# Nanobody replacements against a Hymenobacter core-binding domain protein

The target is a core-binding (CB) domain-containing protein from Hymenobacter.

Target sequence: MLHTAAFTTWMLNQGYPPKTPRAYLRDIERAVARTGVALEPISVANTNQLLHRIDNESLARTRKQISNDKSAVNCYHEFRTGLALPGYKRRGAQLAAAV

Starting nanobody binder, numbered sequentially: QVQLQESGGGLVAAGGSLRLSCAASGNISNIDRMGWYRQAPGKERELVASIFKSGIILYADSVKGRFTISRDNAKNTVYLAMASLKPEDTAVYYCAAFELVPISGSRKRYLRTDYWGQGTQVTVSS

Co-folded model of the target and the binder:
């Protein structure tokens, strides 16, 4: 089960626009349903497995759709753990403040 | 800068209890959350528990119901009460604090910085 209320509160405190937490949660929930890969319990392994499945959806989904899903999943992982995934570079690496 | 000082680790028998403390000092006005992480030999560092400035608390599934995180704002100290300890809880436990500094004039309003303690060993004998 996603920690939806806590994630929403955290994202708003990070300065994300008011509608972004709902959009990210929707993207994550749809990705989990579509791939069958659970994100909770949170772990690097579970998160990487979900990200890998999202990457492999190129036949049915655009690059933008895949990028949006990955952003939402990585944001949720950082919320849950406080750490960026190994090998993940934040958008605009030198300015990688959570927005 | 933020400094973190852990204490309270040690050797304990399975089923026992320990209480870890993490005192934060320095410029702590922008700390958004603090948490406890652990790392066993040969394994990746993992989240154990975190407490946000808002008061929201998150636990790893493996410790739910056994561990309790709490905060004393007057002392700028975060605690981890560990009960019903198991041998698999054996690890170095690290305190972490996550700073979120506002940046005026930017649509991205914050810079993020993390701070870590030196770690305290917890060993649970079977």
């Amino acid at each position: 089960m996603l920690h939806t209320a806590a994630f929403t509160t955290w994202m708003l405190n990070q300065g994300y626009p008011p509608k972004t937490p709902r959009a990210y949660l929707r993207d994550i929930e749809r990705a989990v349903a579509r791939t069958g890969v659970a994100l909770e319990p949170i772990s690097v392994a579970n998160t990487n497995q979900l990200l890998h499945r999202i990457d492999n959806e190129s036949l049915a989904r655009t690059r933008k759709q895949i990028s949006n899903d990955k952003s939402a999943v990585n944001c949720y992982h950082e919320f849950r753990t406080g750490l960026a995934l190994p090998g993940y570079k934040r958008r605009g690496a030198q300015l990688a403040a959570a927005v | 800068q933020v400094q973190l000082q852990e204490s309270g680790g040690g050797l304990v028998a399975a089923g026992g209890s320990l209480r870890l403390s993490c005192a934060a000092s320095g410029n702590i006005s922008n700390i958004d959350r603090m948490g406890w992480y652990r790392q066993a030999p040969g394994k990746e560092r993992e989240l154990v528990a975190s407490i946000f400035k808002s008061g929201i608390i998150l636990y790893a599934d493996s410790v739910k119901g056994r561990f309790t995180i709490s905060r004393d704002n007057a002392k700028n100290t975060v605690y981890l009460a560990m009960a019903s300890l198991k041998p698999e809880d054996t690890a170095v436990y690290y305190c972490a604090a996550f700073e979120l500094v506002p940046i005026s004039g930017s649509r991205k309003r914050y810079l993020r910085t993390d701070y870590w303690g030196q770690g305290t060993q917890v060993t649970v004998s079977s």

All structures and binding changes here were predicted computationally, and none was confirmed by measurement.

## 1. S54N/V101L

So here's the deal with S54N/V101L: it was predicted to bind better than the starting design, and it became the baseline. In binder CDR2, Ser54 had grazed target Asn13, while the longer Asn54 also brushed Thr9. Neither residue at CDR3 position 101 made lasting contact. Such small differences don't explain the gain.

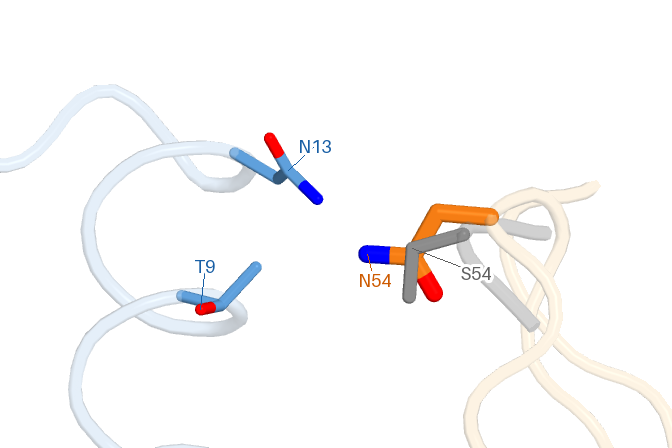
S54N near target Thr9 and Asn13, with the old side chain gray, the new one orange and target residues blue. Throughout, dashed lines are the polar contacts of just the one model drawn; a bond that most other predictions lack is treated as absent in the text.

## 2. D32H/Y110T

D32H/Y110T was expected to lower affinity sharply. Binder Asp32 in CDR1 had hydrogen-bonded to target Gln14, and Tyr110 in CDR3 had rested against that same residue. The mutant could not be placed reliably, perhaps because both contacts were disturbed at once.

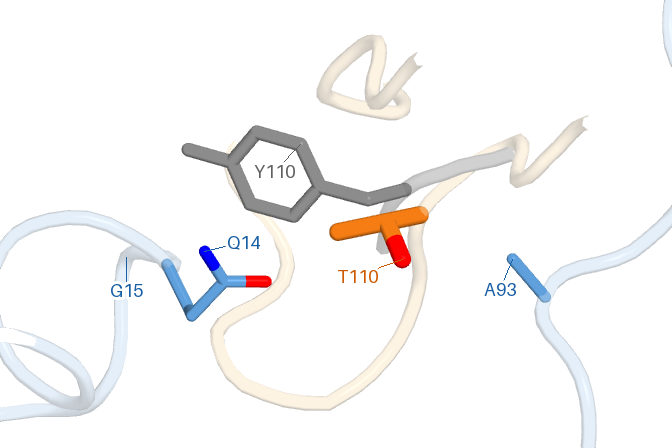
Y110T overlaid on the baseline pose, beside target Gln14, Gly15 and Ala93.

## 3. L100H

With L100H in place, predicted binding was far worse. Leu100 in binder CDR3 had only skimmed target Gln14, yet histidine left no dependable binding pose. That light contact doesn't account for the damage, though leucine may help shape the loop.

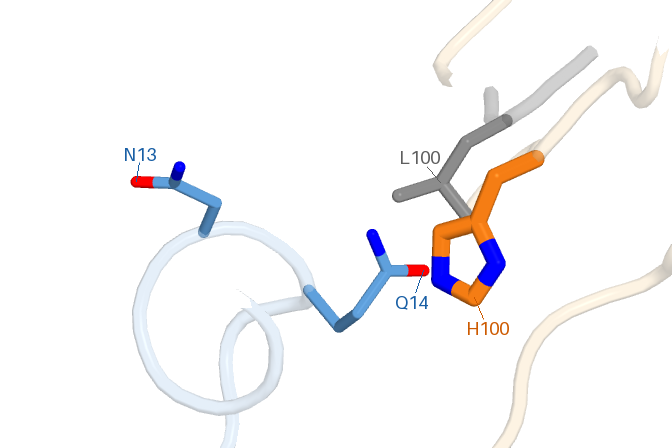
L100H beside target Asn13 and Gln14.

## 4. L100P

The L100P binder was a weaker predicted hit than the baseline. Proline still skimmed target Gln14, but the pose moved. Binder Leu101 gained contacts with target Trp10 and Gln14, and Ile103 with Gly15, while binder Arg112 lost its salt bridge to target Glu78. Proline's constrained backbone may have rearranged CDR3 unfavorably.

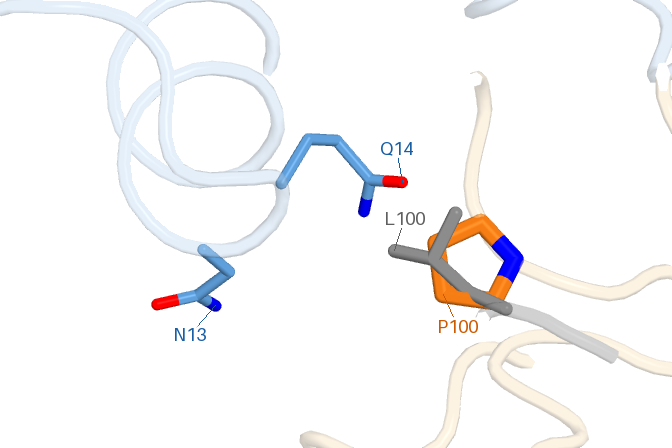
L100P beside target Asn13 and Gln14.

## 5. L100Y/R107E

For L100Y/R107E, the computed verdict was detrimental. Binder Tyr100 pressed against target Gln14 and hydrogen-bonded to Glu78, and binder Asp32 gained a bond to target Trp10. Further along CDR3, position 107 went from grazing target Gly15 to grazing Tyr16. The added contacts don't explain the loss, and the two replacements' effects can't be separated.

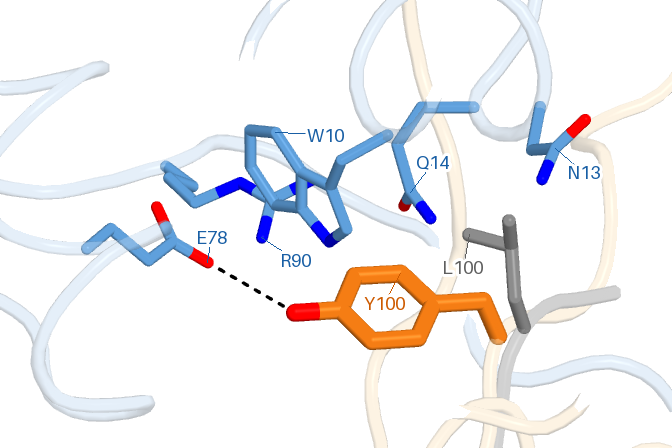
L100Y among target Trp10, Asn13, Gln14, Glu78 and Arg90.

## 6. F52V/R109N

After F52V/R109N, the binder was predicted to hold on far more loosely, with no credible pose. Phe52 in binder CDR2 had nestled against target Trp10 and Phe79, whereas Arg109 in CDR3 had no persistent partner. Losing the aromatic packing is a plausible cause, although Asn109 may have contributed.

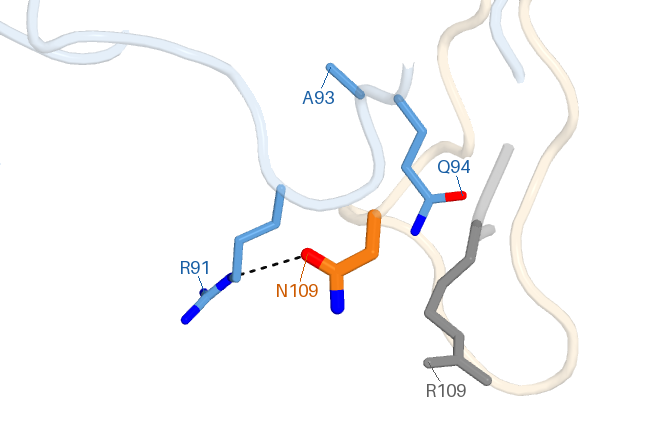
R109N near target Arg91, Ala93 and Gln94.

## 7. L100V

Here's how L100V came out: it was predicted to bind worse. Valine lightly touched target Asn13 as well as Gln14, and binder Asp61 settled against target Pro41. The contacts offer no clear cause, but even this conservative replacement fell short, suggesting that leucine's shape matters.

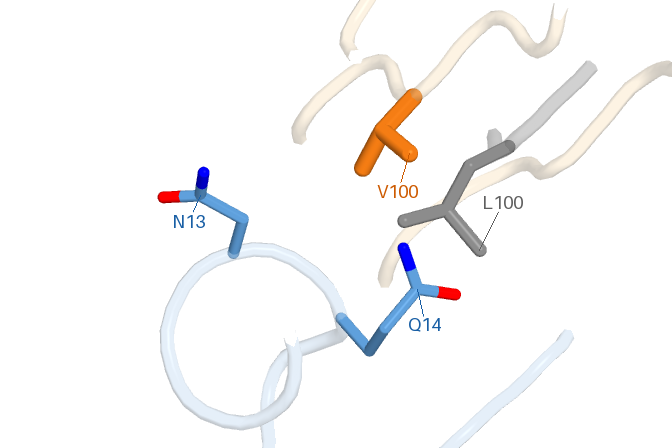
L100V beside target Asn13 and Gln14.

## 8. Y110R

Y110R was expected to raise affinity, and it joined the baseline. Binder Tyr110 had leaned on target Gln14, while the flexible arginine brushed Asn13, Gln14, Gly15 and Ala93. Elsewhere, binder Arg112 hydrogen-bonded to Gln14, and target Arg80 gained a hydrogen bond from the binder's Tyr59 backbone and a salt bridge with its Asp61. The benefit may have come from better seating across the interface.

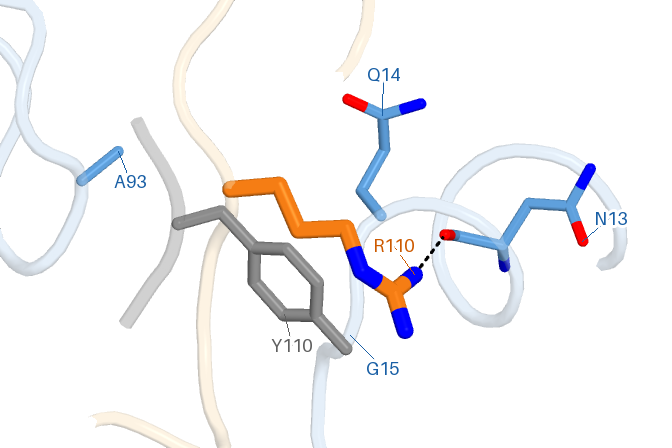
Y110R beside target Asn13, Gln14, Gly15 and Ala93.

## 9. F98R/R110Y

With F98R/R110Y, the binder was modelled to bind far worse and had no reliable pose. Phe98 in binder CDR3 had covered target Gly82 and Leu83. Tyr110 had been workable earlier, so arginine on this nonpolar patch probably added to the cost of undoing Y110R.

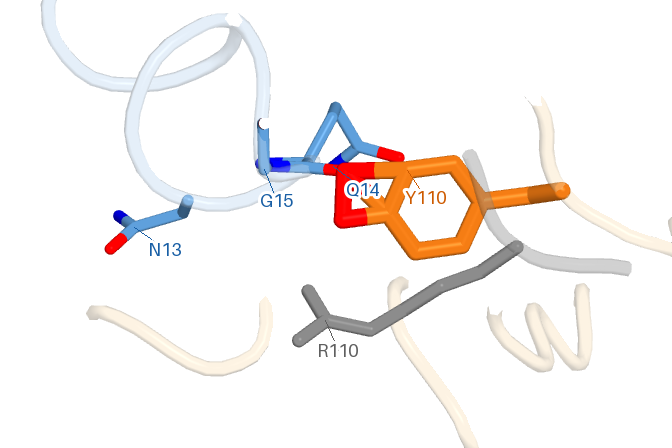
R110Y beside target Asn13, Gln14 and Gly15.

## 10. F98K

The F98K binder was a comparable predicted hit to the baseline, which kept Phe98. Lysine gave up target Leu83 but still lay against Gly82 and hydrogen-bonded to its backbone. Binder Tyr37 lost its packing on target Thr81, and Tyr59 its bond to Arg80, while binder Asp61 no longer sat near the like-charged target Glu40. These changes may have balanced out, so positive charge at 98 was not necessarily harmful.

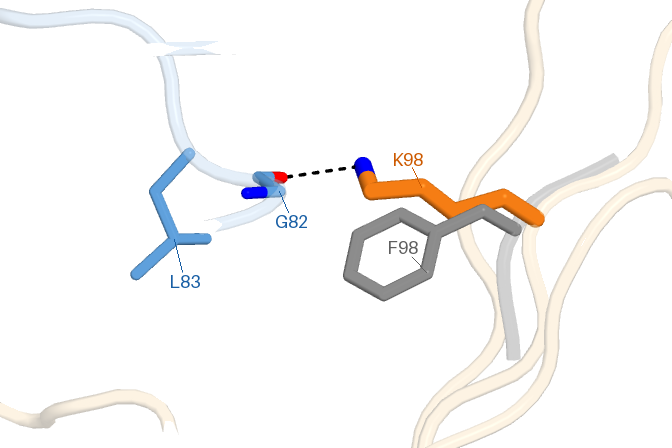
F98K beside target Gly82 and Leu83.

## 11. I56V

For I56V, the computed verdict was beneficial, and it was carried forward. Ile56 in binder CDR2 had sat against target Ala6 and Thr9, while valine merely grazed Ala6. Less contact doesn't itself explain a gain, though a smaller side chain may fit more easily beside this helix.

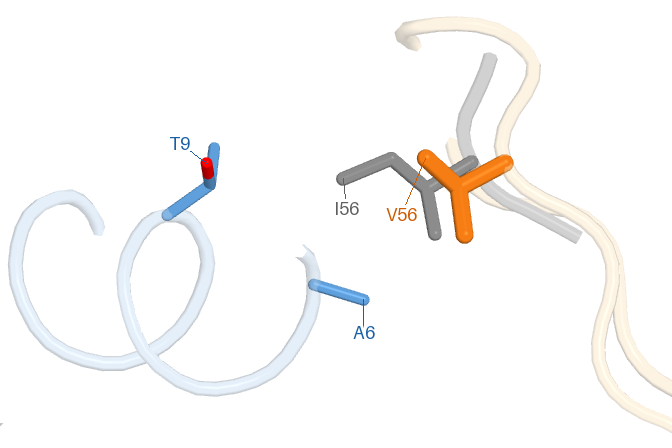
I56V beside target Ala6 and Thr9.

## 12. R109W

After R109W, the predicted grip on the target was far looser. Binder Arg109 had no steady contact to lose, yet the mutant could not be positioned convincingly. The bulky indole may have crowded the target's C-terminal stretch or distorted CDR3.

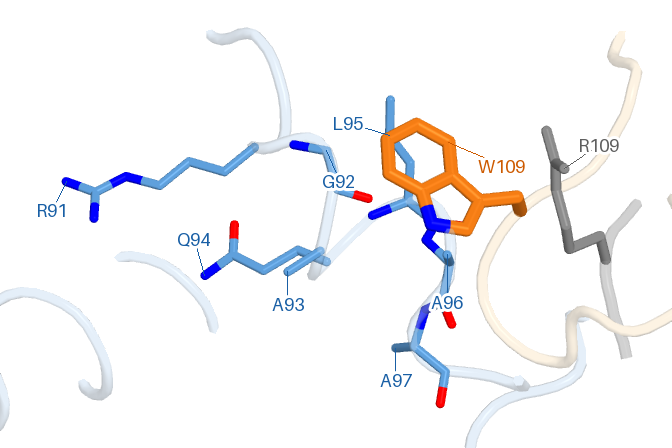
R109W overlaid on the baseline pose, near target Arg91 through Ala97.

## 13. R33L

The story with R33L was far weaker predicted binding, with no trustworthy pose. Arg33 in binder CDR1 had hydrogen-bonded to the backbone of target Phe79, near a helix end. Exposed carbonyls there suit a positively charged donor, and leucine's inability to fill that role probably explains the loss.

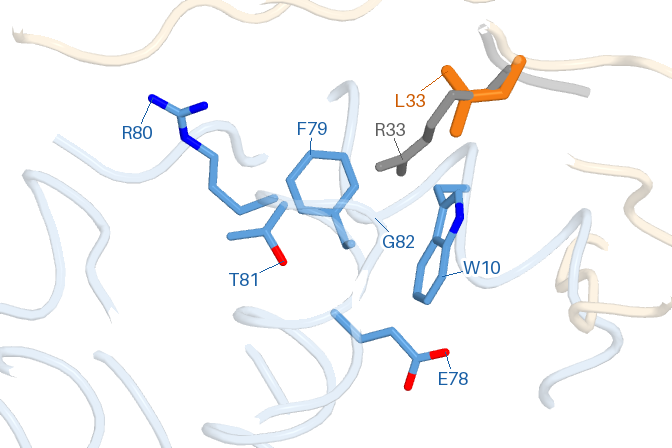
R33L overlaid on the baseline pose, near target Trp10 and Glu78 through Gly82.

## 14. R107Y/R109L

R107Y/R109L was expected to raise affinity, and both replacements entered the baseline. Neither binder arginine had held a steady contact. Now Tyr107 lay against target Leu95, and Leu109 against Gly15 and Tyr16. Binder Arg110 also gained hydrogen bonds to target Asn13 and the Gln14 backbone, and Arg112 to the Gly82 backbone. Together, the new hydrophobic contacts may have steadied CDR3.

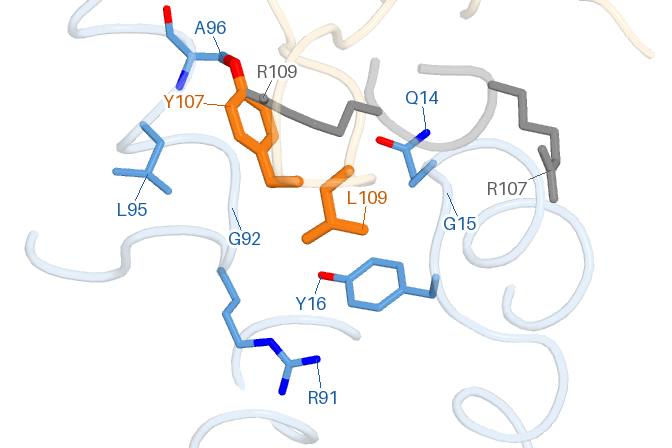
R107Y and R109L near target Gln14, Gly15, Tyr16 and Leu95.

## 15. D32G/Y59I

With D32G/Y59I in place, computed binding was far worse, and the pose was uncertain. Binder Asp32 had been skimming target Asn13 and Gln14. Tyr59 in CDR2 had bonded to target Arg80 through its backbone, which isoleucine could also do. The contacts leave the cause open, although either replacement might have altered a loop's shape.

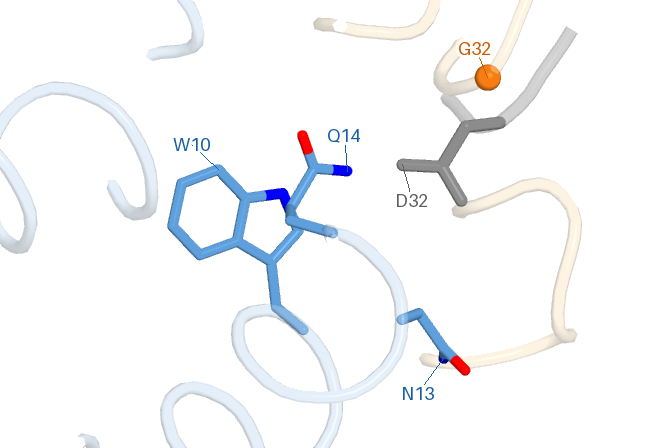
D32G near target Trp10, Asn13 and Gln14.

## 16. D32I

The D32I binder was a far weaker predicted hit than the baseline. Isoleucine made fuller contact with target Gln14, but the binder moved. Its Tyr37 gained a bond to the target Gly82 backbone, while its Leu47 lost target Thr81, and Leu58 and Tyr59 lost Arg80. Aspartate may help maintain the binder's orientation despite touching little.

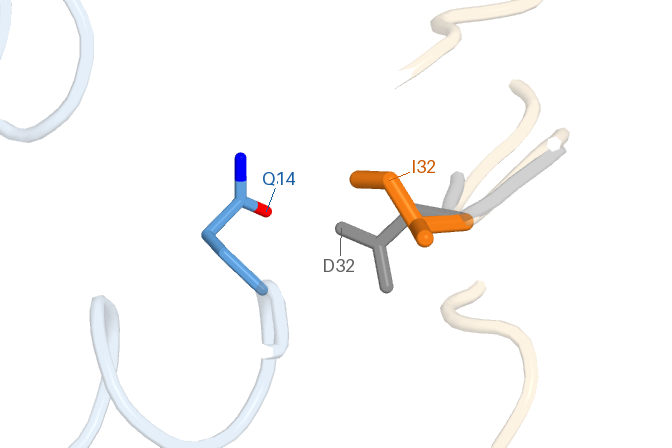
D32I beside target Gln14, with the old binder overlaid on the new pose.

## 17. L100A/R110L

For L100A/R110L, the computed verdict was strongly detrimental, with no dependable pose. Binder Leu100 had been resting on target Asn13 and Gln14, and Arg110 had hydrogen-bonded to Asn13, Gln14 and Arg90, largely through backbone atoms. Alanine offers less packing and leucine no side-chain hydrogen bonds, so either could have hurt.

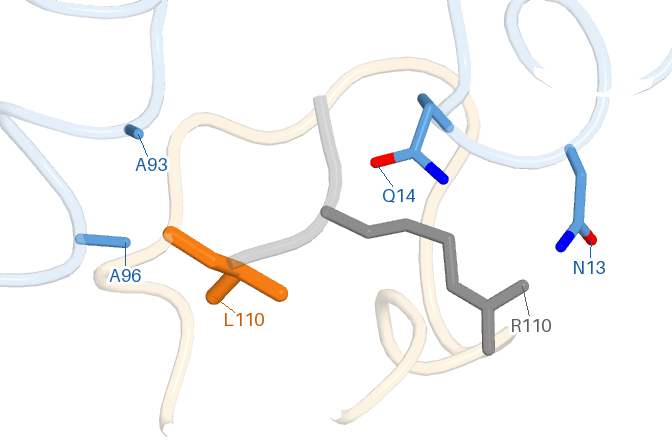
R110L overlaid on the baseline pose, near target Asn13, Gln14, Ala93 and Ala96.

## 18. L109V/R112A

After L109V/R112A, the binder was expected to hold on far more loosely, and no convincing pose emerged. Binder Leu109 had covered target Gly15 and Tyr16. Arg112 had formed a salt bridge with target Glu78, bonded to the Gly82 backbone and lain against Arg90 despite their shared charge. Removing those interactions probably mattered, though the shorter Val109 could share the blame.

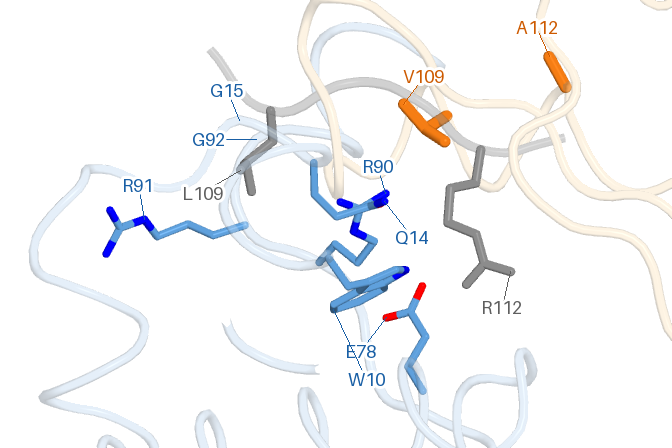
L109V and R112A overlaid on the baseline pose, near target Gly15, Glu78 and Arg90.

## 19. Y107S/L111F

As for Y107S/L111F, it was predicted to bind worse. Binder Ser107 lost tyrosine's contact with target Leu95. In the same loop, Phe111 reached target Gln94 and Leu95, where leucine had only brushed Ala97. Binder Arg112 lost its packing on target Glu78 and its bond to Gly82. Covering Leu95 from another position apparently did not compensate.

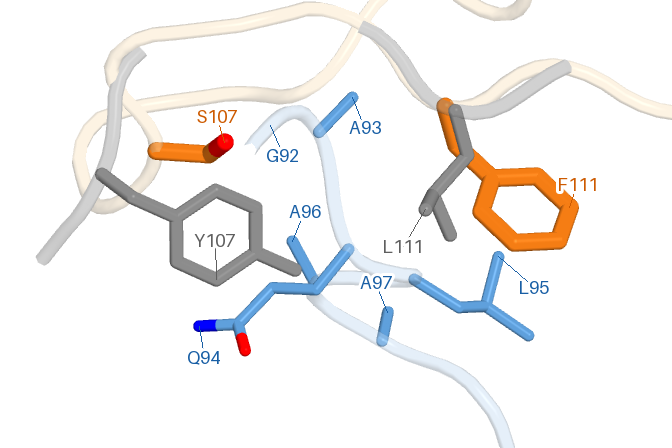
Y107S and L111F near target Gln94, Leu95 and Ala97.

## What this target wants

The best design came from mutant 14 and carried S54N/I56V/V101L/R107Y/R109L/Y110R. It had a confidently modelled interface and far better predicted binding than the start.

Final sequence: QVQLQESGGGLVAAGGSLRLSCAASGNISNIDRMGWYRQAPGKERELVASIFKNGVILYADSVKGRFTISRDNAKNTVYLAMASLKPEDTAVYYCAAFELLPISGSYKLRLRTDYWGQGTQVTVSS

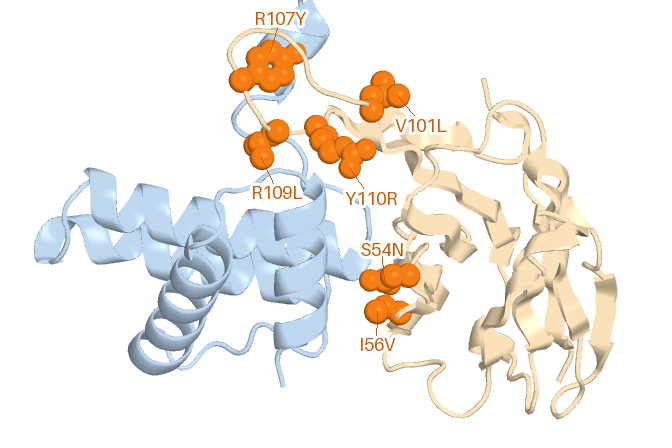
The final complex, with the target pale blue, the binder pale orange and side chains that differ from the start as orange spheres.

Around target Glu78 to Leu83, the predictions favor hydrogen-bond donors surrounded by hydrophobic packing. Binder Arg33 bonded to the target backbone, Arg112 paired with target Glu78, and Asp61 with Arg80. Binder Phe52 covered target Trp10 and Phe79, with binder Tyr37, Leu47, Leu58, Phe98 and Trp116 packing along the stretch. Only position 98 was shown to tolerate an alternative, lysine.

Around target Asn13 to Tyr16, they favor binder Leu100, the hydrogen-bonding Arg110, and Leu109 together with Tyr107, which reached target Leu95. At binder position 56, valine was preferred over isoleucine.

The predictions argue against replacing binder Asp32, Arg33 or Leu100, putting tryptophan at 109, or stripping side chains from 52 and 112, although those last two were changed only in pairs. Added contacts were a poor guide when they cost the binder its hold on target Glu78 or Arg80.